Substitutions in a minibinder against a PNKP phosphatase domain protein

The target is a polynucleotide kinase PNKP phosphatase domain-containing protein from unclassified Gammaproteobacteria.

Target sequence: MANIILCDIDGTVANNDHRQHFLEGKKDWDGFFSELVNDLPIQTIIDKVIQEQVSDKEIVFLTGRPERYRYSTTLWLKEHFDFDFKLLMRNDGDQRNKLEIKKEIFEKNFKSDEIYCVFENDYELIKMWKELSLVTIEVNL

Starting minibinder sequence: MLITAEDAAALASEGTADERSAVAMRIMDPEAYEQLRRRSGGSGKFTRAQRREIRRRIVPSDVRMLIRLYDRQAA

All structures and effects on binding described here come from computation, not from measurement.

The first variant carries D29E, in a binder loop, and is predicted to bind worse than the starting design, which serves as the template. The side chain keeps its charge and grows by one carbon. Neither design can be placed reliably on the target, so no contact explains the loss.

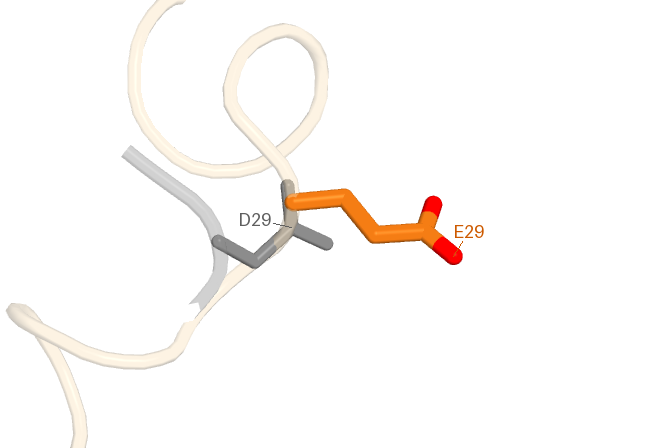
Close-up of D29E with the old binder laid onto the new pose, the old side chain gray and the new one orange; target residues, blue when shown, are too distant to appear. In every panel, a dashed line is a polar contact in that particular model; the text follows the consensus of the predictions, so the two can differ.

Pairing L66F with R72L in binder helix 5 reduces predicted binding. One substitution adds an aromatic ring, and the other trades a positive charge for a hydrophobic group. Without a dependable pose, their roles remain unclear, and the template stays.

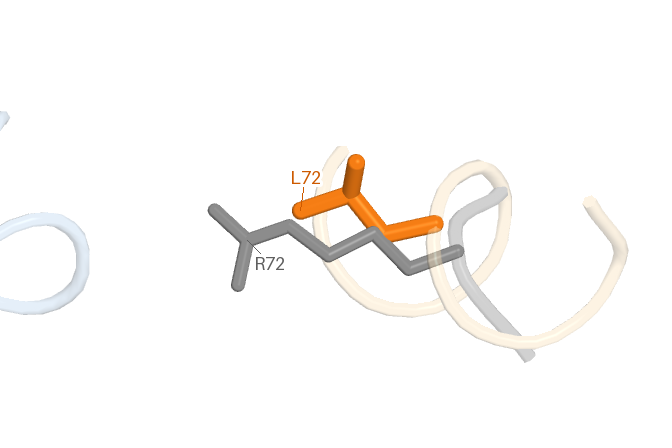
R72L, with the old binder laid onto the new pose and no target residue near enough to draw.

With M25R in helix 2 and R55Y in helix 4, the design is expected to be a weaker binder. One helix gains a positive charge while the other loses one. The binding mode is still uncertain, and neither substitution is kept.

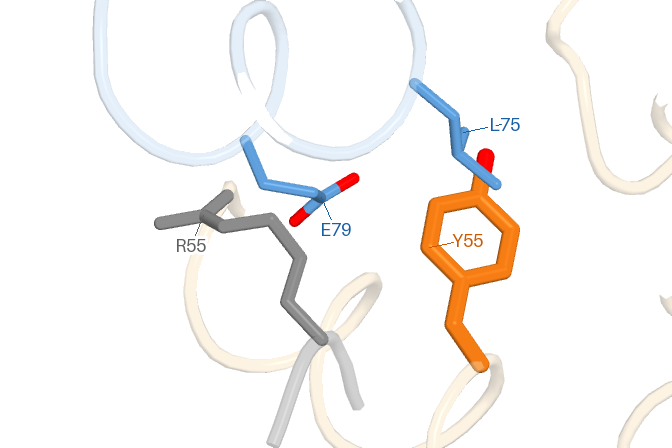
R55Y with target L75 and E79, the old binder laid onto the new pose.

M28L in helix 2 and D29R in the adjoining loop give a variant that is predicted to bind worse. They introduce a branched side chain and reverse the charge beside it, but the model is too uncertain to say which matters. Both are dropped.

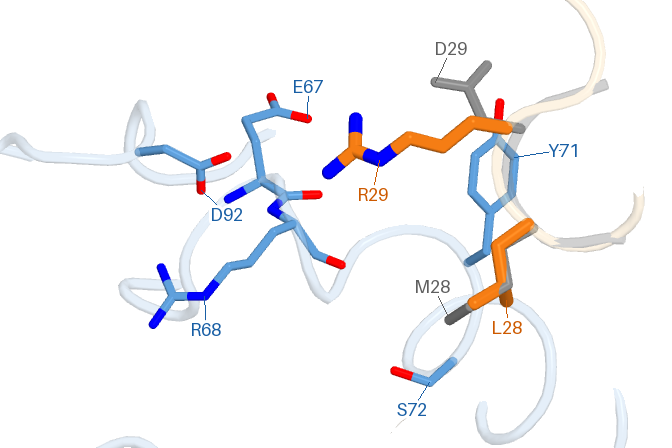
M28L and D29R with target E67, R68, Y71, S72 and D92, the old binder laid onto the new pose.

D62P, in helix 5, lowers predicted binding and is set aside. Proline lacks the backbone hydrogen bond donor that helices use, and it also removes the aspartate's carboxylate. Either could matter, though there are no trustworthy contacts to compare.

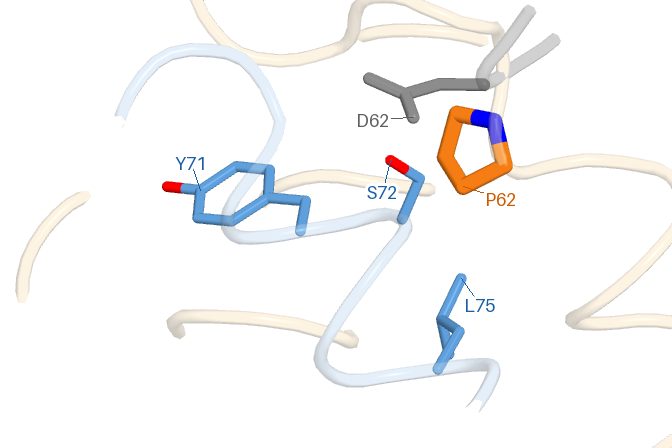
D62P with target Y71, S72 and L75.

R56K, in helix 4, leaves predicted binding essentially unchanged. One long, positive side chain replaces another, and the binder still has no well-defined position on the target. The starting design remains the template.

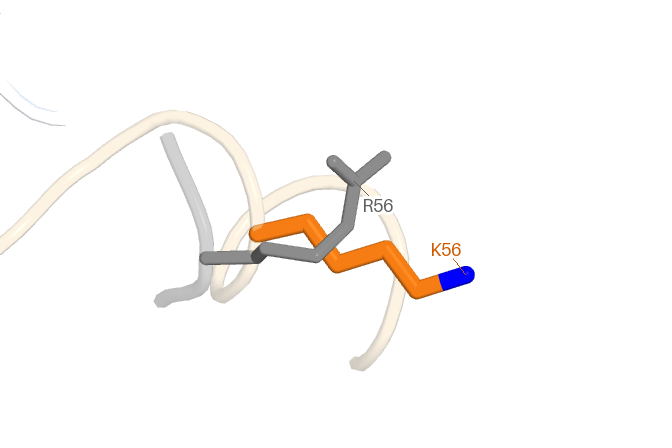
R56K, with no target residue close enough to show.

S61A, in helix 5, is predicted to bind better. The binder now adopts a credible pose, with its A61 resting against target S34 and Y69. Removing the hydroxyl leaves a small nonpolar group, which may sit more comfortably beside the tyrosine ring. Alanine also favors helices more than serine does, so it may help by steadying the binder itself. This variant becomes the template.

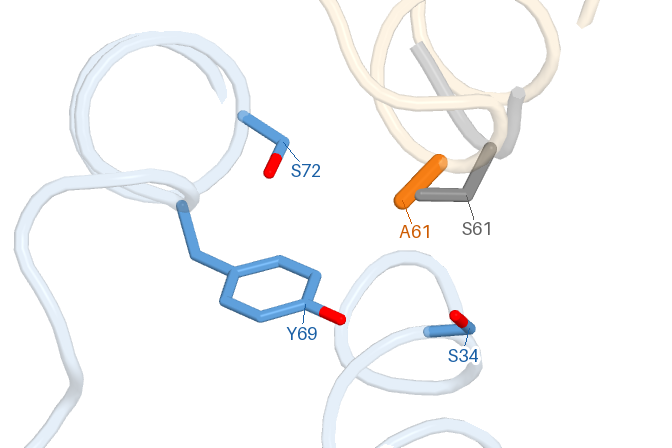
S61A with target S34, Y69 and S72.

The variant with T4S, in a loop near the binder's N-terminus, is expected to bind about as well as the template. Neither threonine nor serine makes lasting contact with the target, consistent with a lost methyl group mattering little. Binder T4 is retained.

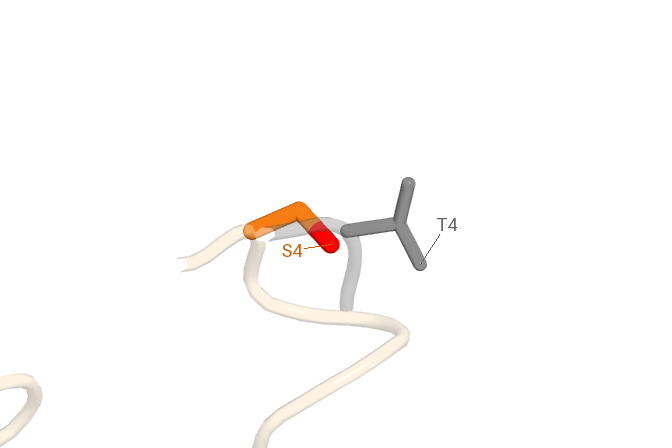
T4S, with no target residue within drawing range.

D62P is now made on the template containing A61, and the modelled interface deteriorates. This time the old contacts are informative: binder D62 lies against target Y71 and hydrogen bonds to both the side chain and the backbone of target S72. With proline, the pose is no longer reliable. Losing those bonds or disturbing helix 5 could explain why proline fares poorly in both backgrounds, and the aspartate stays.

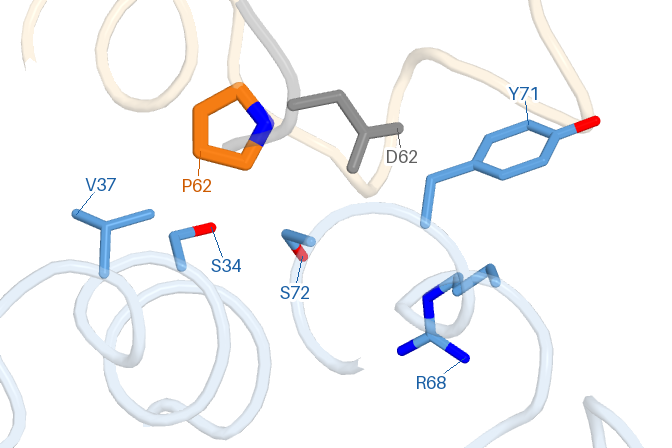
D62P laid onto the earlier design's pose, with target S34, V37, R68, Y71 and S72.

Combining I58L in a loop with A61L and L66V in helix 5 gives a design predicted to bind far worse. In the template, binder I58 meets target Y71, binder A61 meets target S34 and Y69, and binder L66 just grazes target L75. The variant has no dependable pose and is discarded. Every side chain remains hydrophobic, which suggests that shape matters here. Leucine may be too large for position 61, but the three effects cannot be separated.

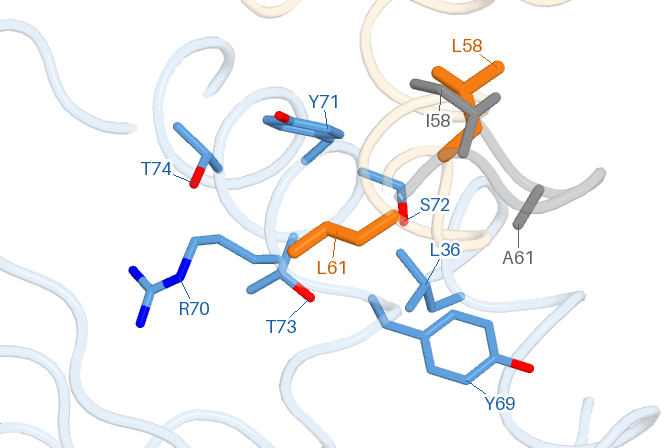
A61L and I58L laid onto the earlier design's pose, with target L36 and Y69 through T74.

A12S in a loop and R72K in helix 5 together improve predicted binding. Binder residue 12 has no persistent target contact before or after, and binder K72 forms a salt bridge with target E79 just as the arginine did. A positive side chain suits that acidic partner, but the unchanged contacts do not explain the gain. Both substitutions enter the template.

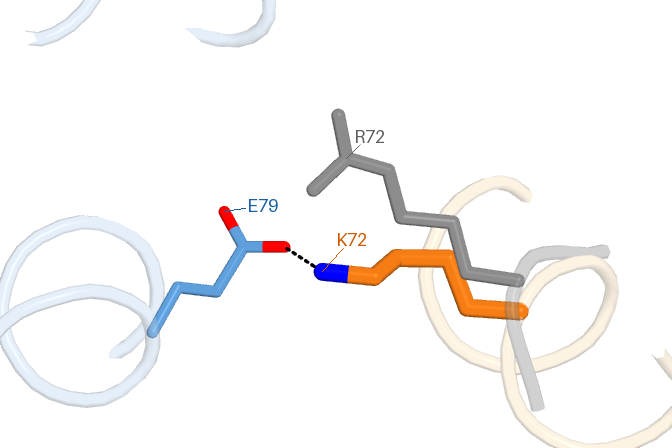
R72K with target E79.

The variant with M28I in helix 2, V59A in a loop and R64Y in helix 5 is expected to be a much weaker binder. Beforehand, binder M28 lies against target Y71 and L75, and binder V59 against target R68 and Y69. Binder R64 touches target S34 and hydrogen bonds to its backbone. Afterwards, the binder cannot be placed with confidence. Branching close to the helix backbone, a smaller loop side chain and the loss of arginine's hydrogen bond are all possible causes. None of the three is kept.

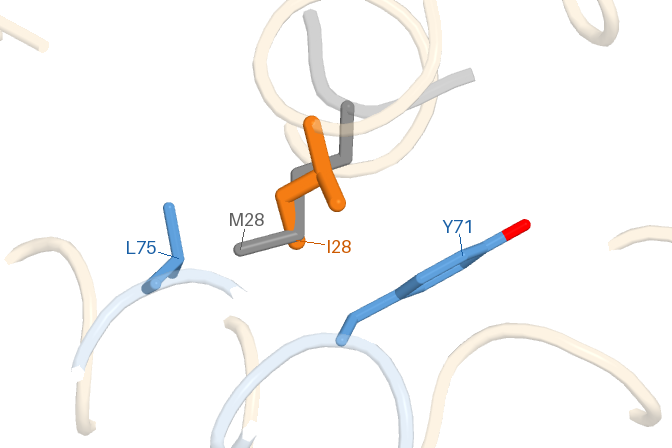
M28I with target Y71 and L75.

M28A alone, in helix 2, is predicted to bind far better. The methionine touched target Y71 and L75, whereas the alanine touches only Y71, and binder L66 now settles against target L75. A plausible reading is that trimming the long side chain lets helix 5 seat more closely on this hydrophobic patch. That fits the poorer results with leucine and isoleucine at position 28, although both came with other substitutions. The template now includes A28.

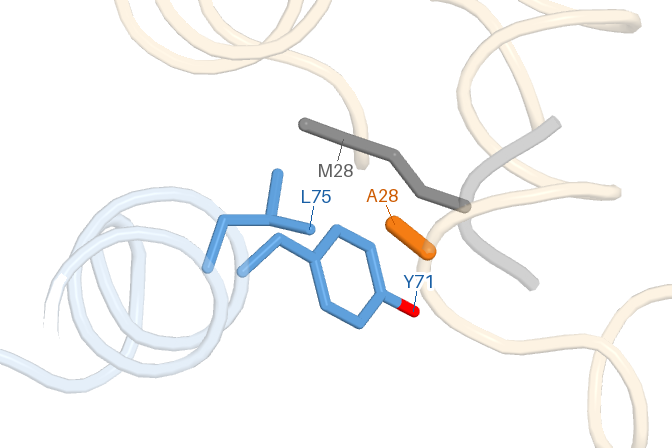
M28A with target Y71 and L75.

With R37E in helix 3, G44E in a loop and A74V in helix 5, the modelled interface improves. None of these positions holds a stable target contact in either design, yet the pose shifts. Binder M1 comes to rest on target K78 and E79, and binder M25 on target Y71. Meanwhile, binder D29 loses a hydrogen bond to target Y71, and binder A61 leaves target S34 and Y69. The substitutions make the binder's net charge more negative and may act indirectly, but the contacts do not show how, or which is responsible. All three are carried forward.

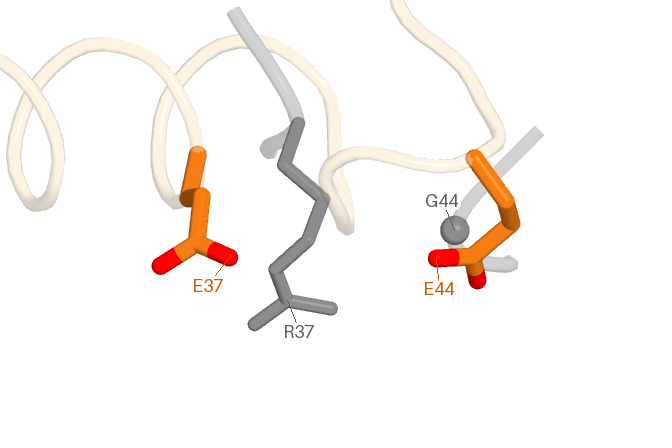
R37E and G44E, with no target residue near enough to appear.

R56Q in helix 4, together with D62Y and R64M in helix 5, sharply reduces predicted binding. In the template, binder R56 sits near the similarly charged target R68, and binder R64 only brushes target E35. Binder D62 hydrogen bonds to target S72 and fits against target S72 and L75. The variant lacks a reliable pose and is dropped. Glutamine should ease the repulsion, so any such benefit seems to be outweighed. A bulky ring in place of the aspartate is a reasonable suspect given the D62P results, though it is not tested alone.

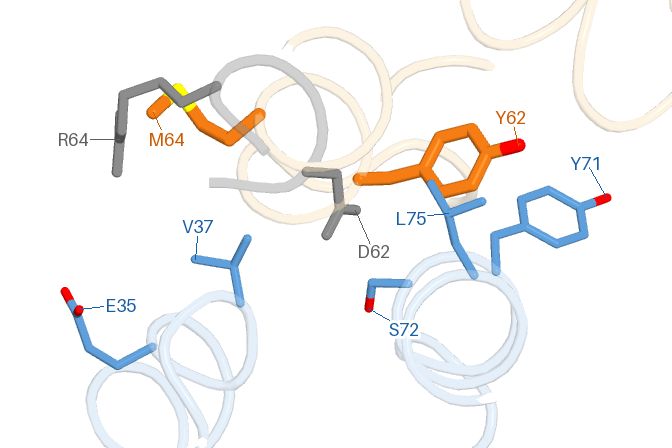
D62Y and R64M with target E35, V37, Y71, S72 and L75.

M25Y, in helix 2, is predicted to bind worse. Tyrosine contacts target Y71 as methionine did, but the binder moves. Its M1 slides from target K78 and E79 to target L75, and its I27 loses a backbone hydrogen bond to target K78. Binder D29 regains its hydrogen bond to target Y71, and binder A61 returns to target S34, apparently without making up the loss. The rigid ring may fit the template's pose less well than the flexible methionine, which is retained.

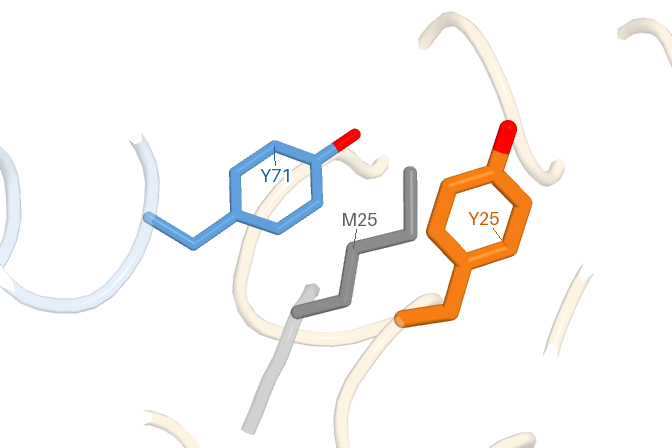
M25Y with target Y71.

M25L in helix 2 and R48P in helix 4 yield a design expected to be a weaker binder. Binder L25 still meets target Y71, while binder residue 48 has no consistent contact either way. The pose shifts with the same gains and losses as for M25Y, including the lost contacts with target K78. This repetition suggests that methionine's unbranched chain fits better than a ring or a branch, although proline may also disturb helix 4. The template is unchanged.

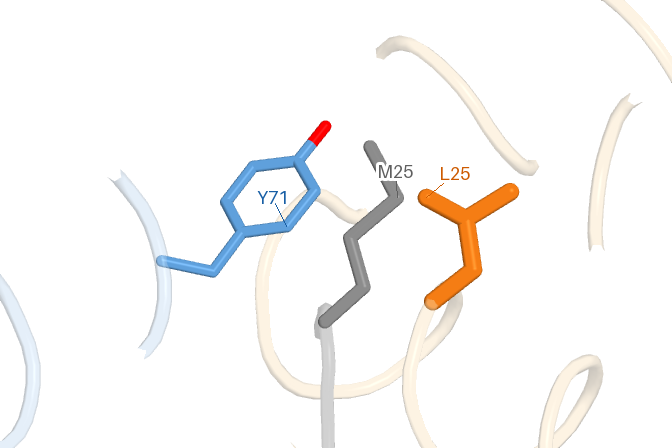
M25L with target Y71.

The best design overall carries A12S, M28A, R37E, G44E, S61A, R72K and A74V. It is predicted to bind far better than the starting design, and its interface is modelled with confidence.

Final minibinder sequence: MLITAEDAAALSSEGTADERSAVAMRIADPEAYEQLERRSGGSEKFTRAQRREIRRRIVPADVRMLIRLYDKQVA

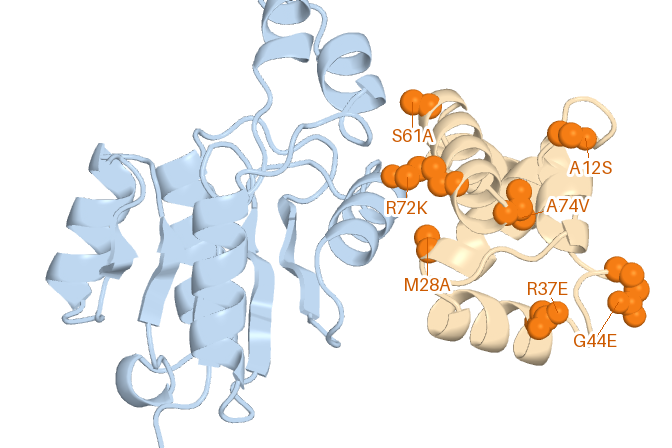
The whole final complex, with the target pale blue, the binder pale orange and the side chains that differ from the start as orange spheres.

The predictions favor a binder that covers target Y71 and L75 with well-fitted, mostly nonpolar side chains. Binder M25, A28, D29, R57 and I58 gather around target Y71. Binder D62, M65 and L66 lie against target L75, which binder A28 also reaches in the final pose. At the margins, binder V59 meets target S34 and Y69, binder M65 extends to target V37, and binder M1, M65 and L69 rest on target E79. The preferred side chains are a flexible methionine at binder position 25 and a small alanine at 28. Alanine is also favored over serine at 61, even though its direct contacts do not persist.

Polar contacts surround this patch in the model. Binder position 62 favors an aspartate that hydrogen bonds to target S72, and the backbone of binder I27 and A28 bonds to target K78. Binder R57 bonds to the backbone of target E67, and binder R68 to target N38. Arginine or lysine at binder position 72 can pair with target E79, though that bridge is not among the final contacts. Binder R56 and R57 remain near the positive target R68 and R70, respectively, and no variant shows that removing these charges helps.

The predictions argue against proline at binder position 62 and tyrosine at 25. With less certainty, because the substitutions came in groups, they also disfavor tyrosine at 62, leucine or arginine at 25, branched side chains at 28 or 61, and reshaping the hydrophobic residues at 58, 59 and 66.